The target was a sulfocyanin-like C-terminal domain-containing protein from Vibrio, or possibly one domain of it: MAAFATVVMTAQVPAASMSAQVVHADLWDQMGVMGIKLDVPSVVEGSVSFEVINSSKTMVHEMLVVKVNNFHESLPYQTNEARVIEDKVQDFGEVSELEPGQSGSLTVNLKPGKYLLLCNIPGHYEMGMFTPFIVEPKMGK

The starting design was a 64-residue minibinder: RRRRRRRRRRRRRAPERLLRAFLQLMESLVRQAARGELTPEQIIRRLRAIIRLWRALERLLREQ

This is the structural model for those sequences.
């Protein structure tokens, strides 16, 4: 009785043990709200590759990688530019200004901790365009 | 060095970035309202954001 085909799942992560972990990020806006959606909420410390798409039909968006002490802290903010003050945060890099529908990528080494991924187009952080992201230690490794 | 150039570029472009963000939010509001996609509450929330951007632009221009 061989009624069920054996599904051979080659769960081969191709040489991926030596490559960056990939996080897909969608910078979106609709219905008066804007946000960042991630395919995973966390990675292990080390090399991380953010593959970012701006799925907005109308707005420029960007994504900064900022290390924080807690997810609800208020980041230093410049009211006369309506932006987070990038010089006063622990900024690990960004995917700069993507036009509607554009994609970009950022590869960065991240230490364990709490991070916010945020859009620093004027006004967007204030409107809530950020999401928590966690980098776990390798302790069991 | 790279962070310093990016910071300088952003400060130099702050009025342009702010104006562009304001205009895009306005245009999006008009398009979404024309399509019937927004409730009155969502329109009000968008207008509040637009007003904040306008006030920020005004302050930035006064400080030039």
């Amino acid at each position: 009785m061989a009624a069920f085909a054996t599904v051979v799942m080659t769960a081969q992560v191709p040489a991926a043990s030596m490559s960056a972990q990939v996080v897909h990020a969608d910078l979106w806006d609709q219905m008066g709200v804007m946000g960042i959606k991630l395919d995973v909420p966390s990675v292990v410390e080390g090399s991380v590759s953010f593959e970012v798409i701006n799925s907005s039909k109308t707005m420029v968006h960007e994504m900064l990688v900022v290390k924080v002490n807690n997810f609800h802290e208020s980041l230093p903010y410049q009211t006369n530019e309506a932006r987070v003050i990038e010089d006063k945060v622990q900024d690990f890099g960004e995917v700069s200004e993507l036009e509607p529908g554009q994609s970009g990528s950022l590869t960065v080494n991240l230490k364990p901790g709490k991070y916010l991924l945020l859009c620093n187009i004027p006004g967007h952080y204030e409107m809530g365009m950020f999401t928590p992201f966690i980098v776990e230690p390798k302790m069991g490794k | 060095r790279r962070r310093r150039r990016r910071r300088r570029r952003r400060r130099r472009r702050a009025p342009e970035r702010l104006l562009r963000a304001f205009l895009q939010l306005m245009e999006s509001l008009v398009r979404q309202a024309a399509r019937g996609e927004l409730t009155p509450e969502q329109i009000i929330r968008r207008l509040r954001a637009i007003i904040r951007l306008w006030r920020a632009l005004e302050r930035l221009l006064r400080e030039q």

The site on the target consisted largely of loops. It offered nonpolar surface at M31, M59, V60, I121, P122 and M127, a polar stretch at T79, N80 and E81, and further acidic side chains including E62, D87, E94, E97, E99 and E126.

Nothing was measured in a lab: the structures were predicted, and each effect was judged from the computed interface. Each mutant was made from the best design so far, which I call the template. Below, target residues are labelled as such, and all others belong to the binder.

Predicted binding strength for R10H seemed lower than for the starting template. The mutation replaced a loop arginine in the basic N-terminal stretch with a shorter, mostly neutral side chain. Neither design could be placed reliably on the target, so no contact explained the drop.

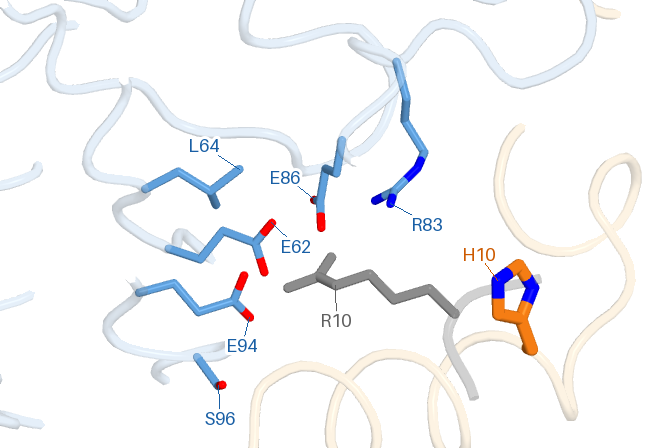
R10H near target E62, E86 and E94, with the old side chain in gray, the new one in orange and target residues in blue. Throughout, dashed lines are the polar contacts of just the one model drawn; the discussion ignores those that don't recur across predictions.

For Q24E, predicted affinity fell relative to the template. This swapped an amide in helix 2 for an acid of similar shape. Extra negative charge might have been unwelcome near an acidic target, but the binding mode was uncertain both before and after.

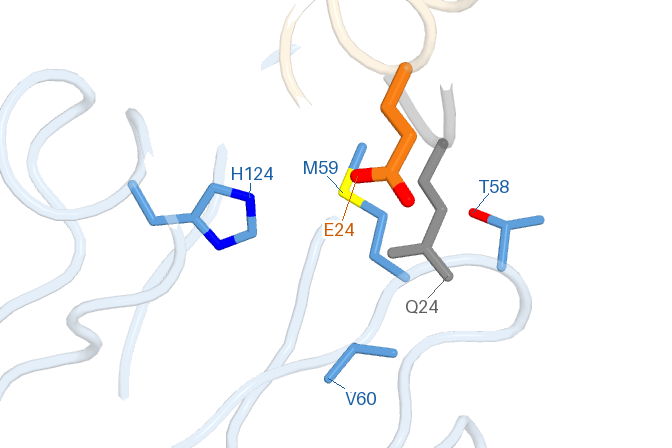
Q24E with target T58, M59, V60 and H124.

R13F/E37Y/A49R was expected to fall short of the template in binding. It put aromatic rings at two loop positions and a long cation in helix 3. The complex remained poorly defined, and the loss could not be assigned to any one mutation.

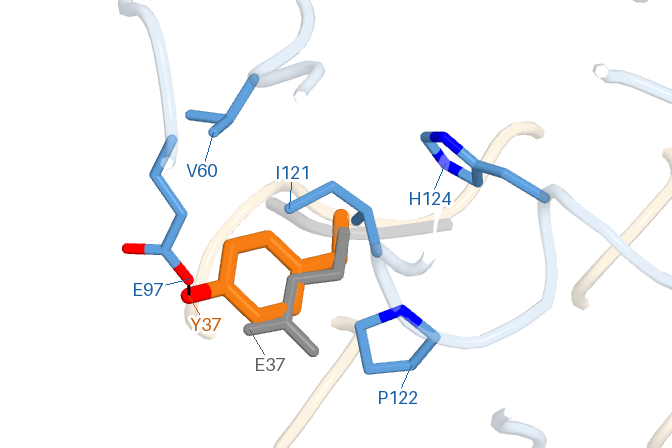
E37Y near target V60, E97, I121, P122 and H124, with the old binder overlaid on the new pose.

R46Y was modelled as a strongly affinity-enhancing change, and it became the template. With arginine at this helix 3 position, the binder had no dependable placement. With tyrosine it docked, and the ring lay against target G32. Glycine leaves the backbone exposed, so a flat ring probably found a better seat there than a flexible, charged chain could.

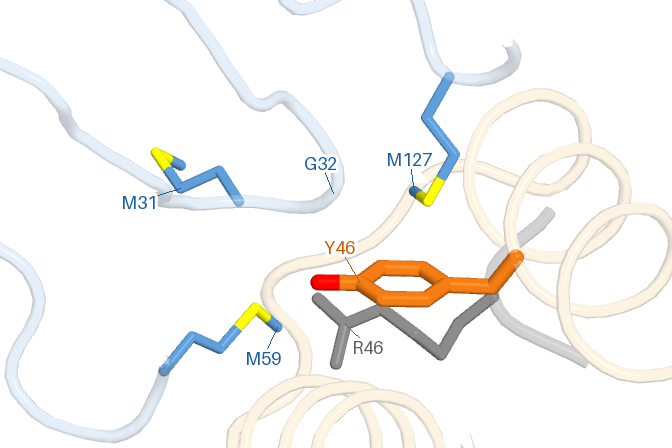
R46Y with target M31, G32, M59 and M127.

Against this new template, A21V/E27F/L38A was predicted to make a far poorer binder. A21 had rested on target P122, E27 had grazed target T58, and L38 had leaned on target M31. The mutant no longer docked convincingly. Valine may have crowded the proline, or alanine may have left the methionine uncovered, but these effects were not separated.

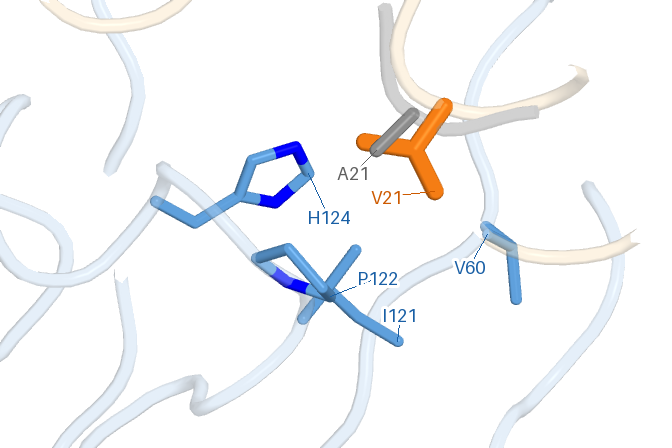
A21V with target V60, I121, P122 and H124.

Computed binding strength for R10K/Y46H/L53P was far lower than for the template. R10 had formed salt bridges with target E62, E86 and E94, despite lying near target R83. Y46 had covered target G32, and L53 had touched target P122. No reliable pose survived. Proline inside helix 3 was an obvious suspect because it interrupts backbone hydrogen bonding, although the other two mutations could also have contributed.

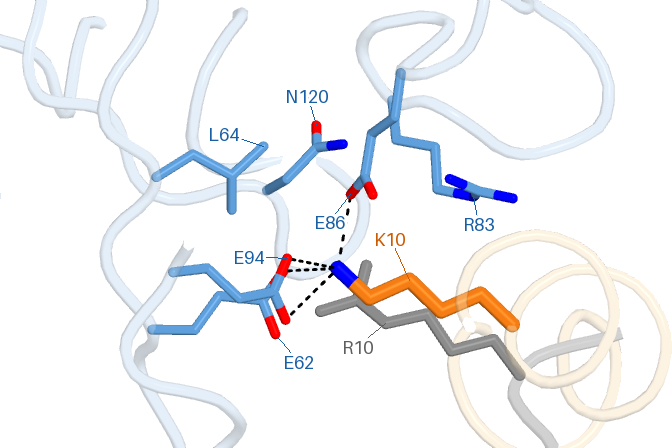
R10K with target E62, R83, E86 and E94.

With R17H alone, predicted affinity fell sharply. From helix 2, R17 had paired with target E62 and E97 and lain against target P122, at the price of sitting near the positive target R83. With histidine, the whole placement became uncertain. It probably lacked both the reach and the charge to hold those acids.

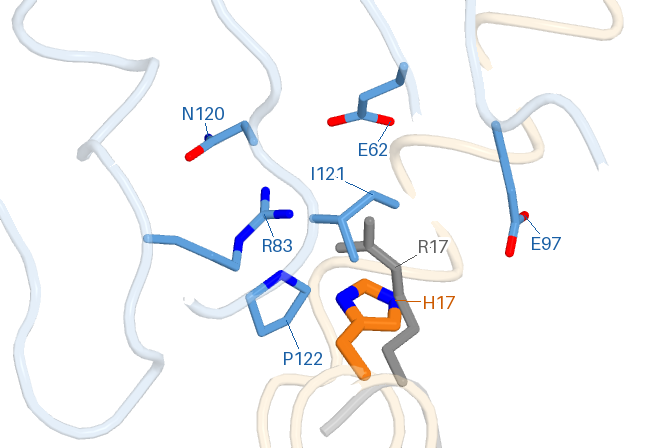
R17H with target E62, R83, E97 and P122.

R7H was expected to bind less well than the template. In helix 1, R7 had lain against target D87 and formed a salt bridge with it, whereas histidine only brushed it. E37 made firmer contact with target M31 in this mutant, apparently too little to repay the lost ion pair.

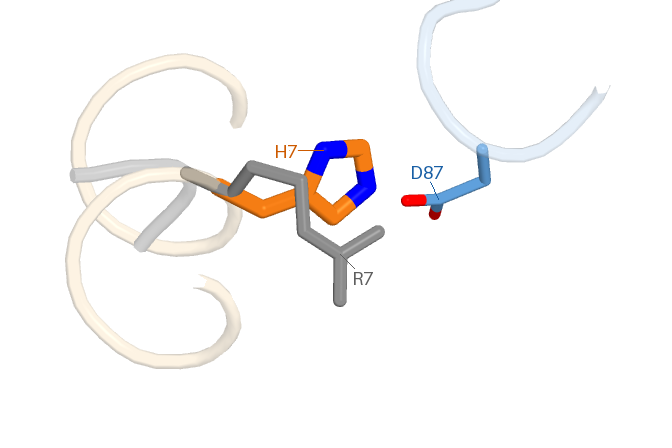
R7H with target D87.

Q32N/E37Y/R59Q came out as affinity-enhancing in the prediction, and all three mutations were carried forward. In helix 2, Q32 had hydrogen bonded to the backbone of target M31, while N32 packed against that residue. In the adjoining loop, Y37 settled onto the same methionine, which E37 had hardly reached. In helix 3, Q59 hydrogen bonded to target N80, where R59 had simply rested.

The binder also shifted. R31 gained a hydrogen bond to target T58, R45 met target M127 and L53 met target A82, while R10 lost its salt bridges. An aromatic ring generally suits methionine better than a carboxylate does, but no single mutation could take the credit. E37Y had also been part of an earlier losing combination, before the binder had a defined pose.

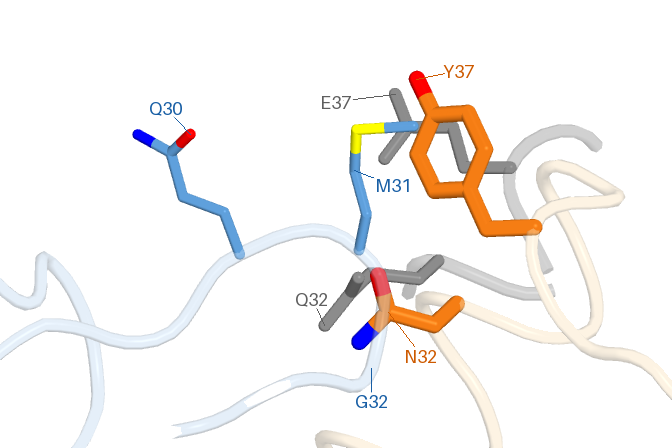
Q32N and E37Y with target Q30, M31 and G32.

A56E was predicted to leave the design a poorer binder than the updated template. Both alanine and glutamate at this helix 3 position touched target N80, so the contacts did not explain the loss. Bringing an acid toward the neighbouring target E81 was one possible cost.

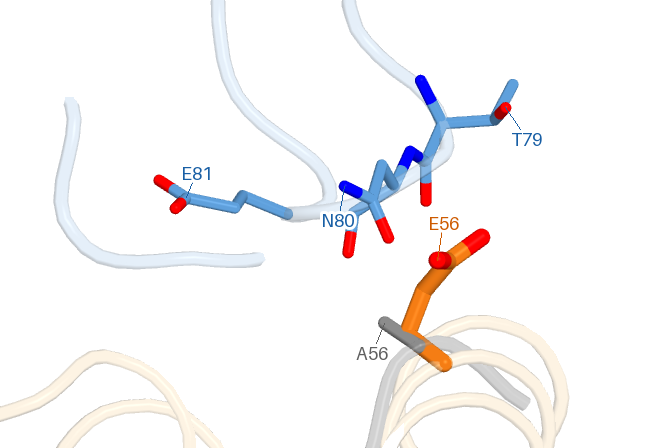
A56E with target T79, N80 and E81.

Modelled binding strength for R10E seemed level with the template, which was retained. Since the shift, R10 had lacked a steady partner on the target, and glutamate found none either. That probably explained why even a charge reversal was tolerated in this loop.

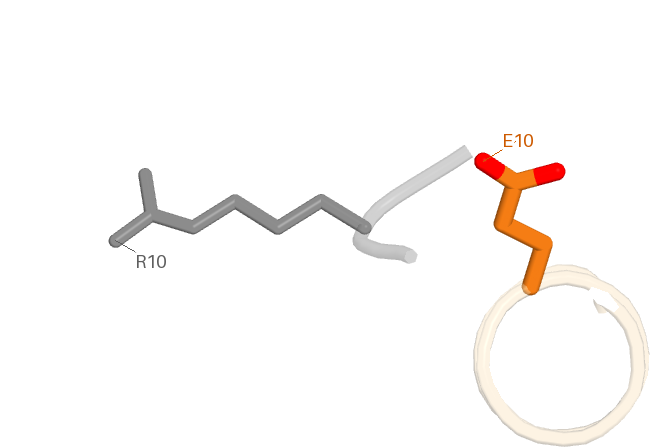
R10E with the old binder overlaid on the new pose and no target residue close enough to draw.

For A14K, predicted affinity stayed about level, and the mutation was not kept. A14, early in helix 2, had made no lasting contact, while lysine reached target E81 to form a salt bridge. Ion pairs at the edge of an interface often gain little once desolvation and lost flexibility are paid for, which may have applied here.

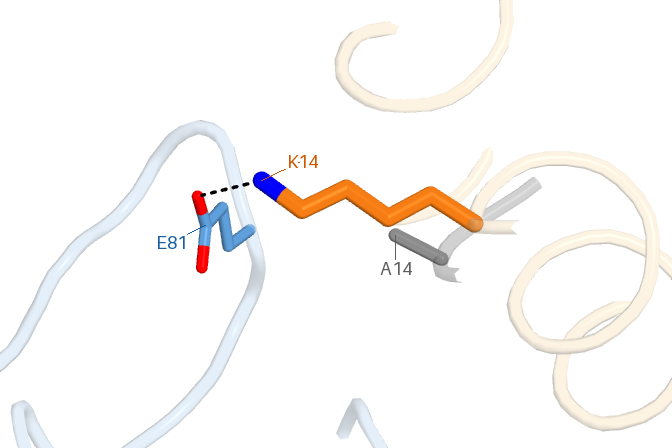
A14K with target E81.

R31S/N32W/A56Q was expected to trail the template in binding. Serine gave up the hydrogen bond and packing that R31 had made with target T58. The larger residues spread further: W32 touched target Q30 as well as M31, and Q56 touched target E81 as well as N80. R17 also moved clear of target R83. Losing the threonine contact may have outweighed all this, or the added bulk may itself have fitted poorly.

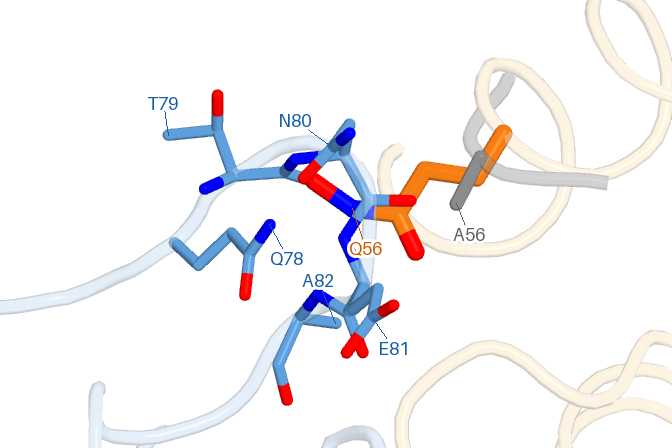
A56Q with target T79, N80, E81 and A82.

A49I was computed to enhance affinity, and it joined the template. Alanine in helix 3 had reached only target M127, while isoleucine lay across both target E126 and M127. The larger hydrocarbon probably filled spare room against the methionine and the aliphatic part of the glutamate. Nearby, R52 traded packing against target E126 for a hydrogen bond to the backbone of target T79. L53 lost touch with target A82, and R17 no longer sat close to target R83.

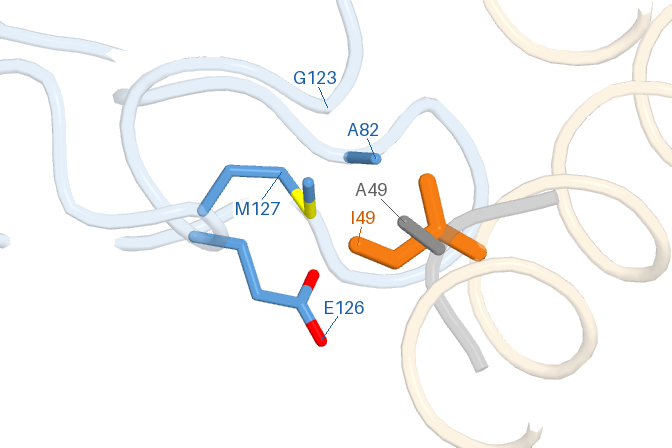
A49I with target A82, G123, E126 and M127.

Against that template, L25V was predicted to give a weaker binder. Leucine in helix 2 had nestled against target M59, but valine only skimmed target M59 and H124. R52 went back to its earlier arrangement, and R17 again approached target R83. Valine was likely too short for this spot, and it is also less favorable in a helix.

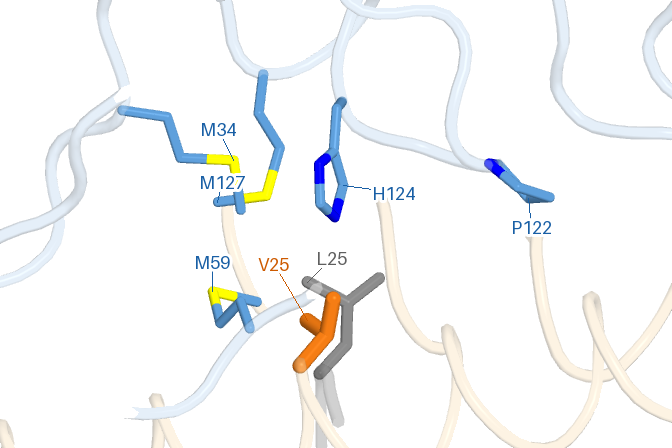
L25V with target M34, M59, P122, H124 and M127.

Predicted binding strength for Y46M was lower than for the template. Tyrosine by now spanned target G32 and M127, and methionine kept only the latter contact. R31 also let go of target T58, and R52 lost its hydrogen bond to target T79. Together with the arginine comparison, this suggested that the broad ring mattered more than hydrophobicity alone.

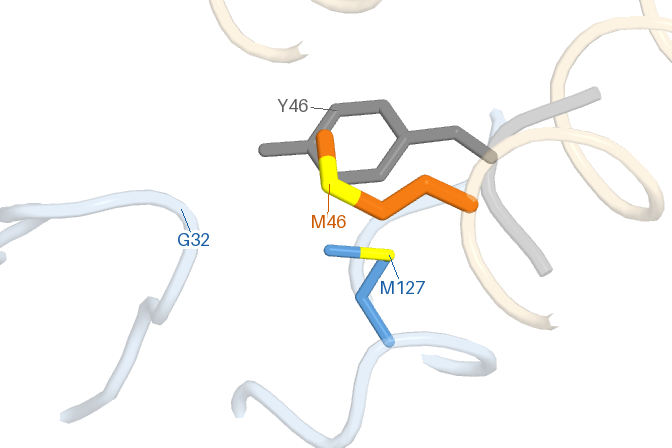
Y46M with target G32 and M127.

With R45A, computed affinity held roughly steady, and the template stayed as it was. Arginine in helix 3 had leaned on target M127, and alanine made no consistent contact. That packing appeared dispensable, perhaps because Y46 and I49 already covered the same methionine.

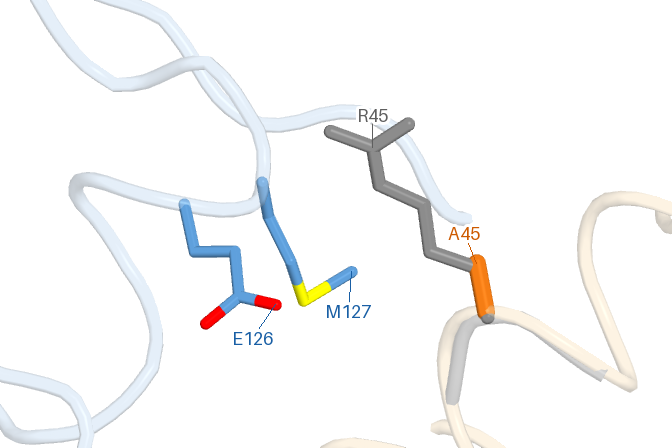
R45A with target E126 and M127.

Q24E/V30E/A56E was expected to roughly equal the template in binding, and it was not adopted. Q24 had hydrogen bonded to the backbone of target T58 and V60 while touching target M59. E24 kept the latter two contacts but lost the bond to target T58, consistent with a carboxylate being unable to donate one. Position 30 stayed off the interface either way.

A56 had only grazed target N80 and E81, whereas E56 pressed against both and hydrogen bonded to the asparagine, with its charge close to the target's glutamate. S28 also picked up target M59. Gains and losses may have cancelled. Q24E and A56E had each lost alone on earlier templates, so their effects seemed to depend on context.

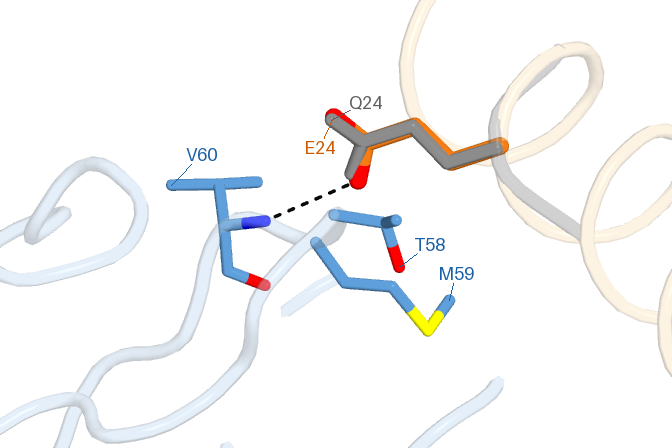
Q24E with target T58, M59 and V60.

The best design overall was Q32N/E37Y/R46Y/A49I/R59Q, which had a confidently modelled interface and was predicted to bind far better than the start: RRRRRRRRRRRRRAPERLLRAFLQLMESLVRNAARGYLTPEQIIRYLRIIIRLWRALEQLLREQ

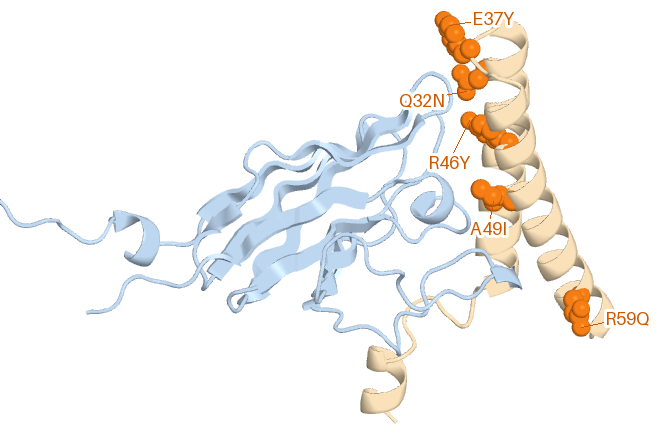
The final complex, with the target in pale blue, the binder in pale orange and the side chains changed from the start as orange spheres.

Taken together, the predictions favored a binder that covered the target's nonpolar surface with side chains of the right size. In helix 3, that meant tyrosine at 46 over target G32 and M127, and a larger aliphatic residue such as isoleucine at 49 against target E126 and M127. In helix 2, it meant the reach of leucine at 25 toward target M59. L18, A21 and L53 gathered around target P122, and N32 and Y37 met target M31, although none of these was tested alone.

The predictions also favored arginine facing the target's acids, most clearly at 17 against target E62 and E97. R7 mattered on an earlier template, though in the final model R11 held target D87. That model also paired R20 with target E99, R52 with target E126, and R10 once more with target E62 and E94, a contact that had come and gone. Q24, R31 and R52 supplied hydrogen bonds around target T58, V60 and T79.

The changes to avoid were histidine in place of the salt-bridging arginines, a shorter side chain at 25, loss of the ring at 46 and, on weaker evidence, proline within helix 3 or a lone switch to glutamate at 56. Positions 14 and 45, and 10 after the pose shifted, tolerated the substitutions tried without any predicted gain.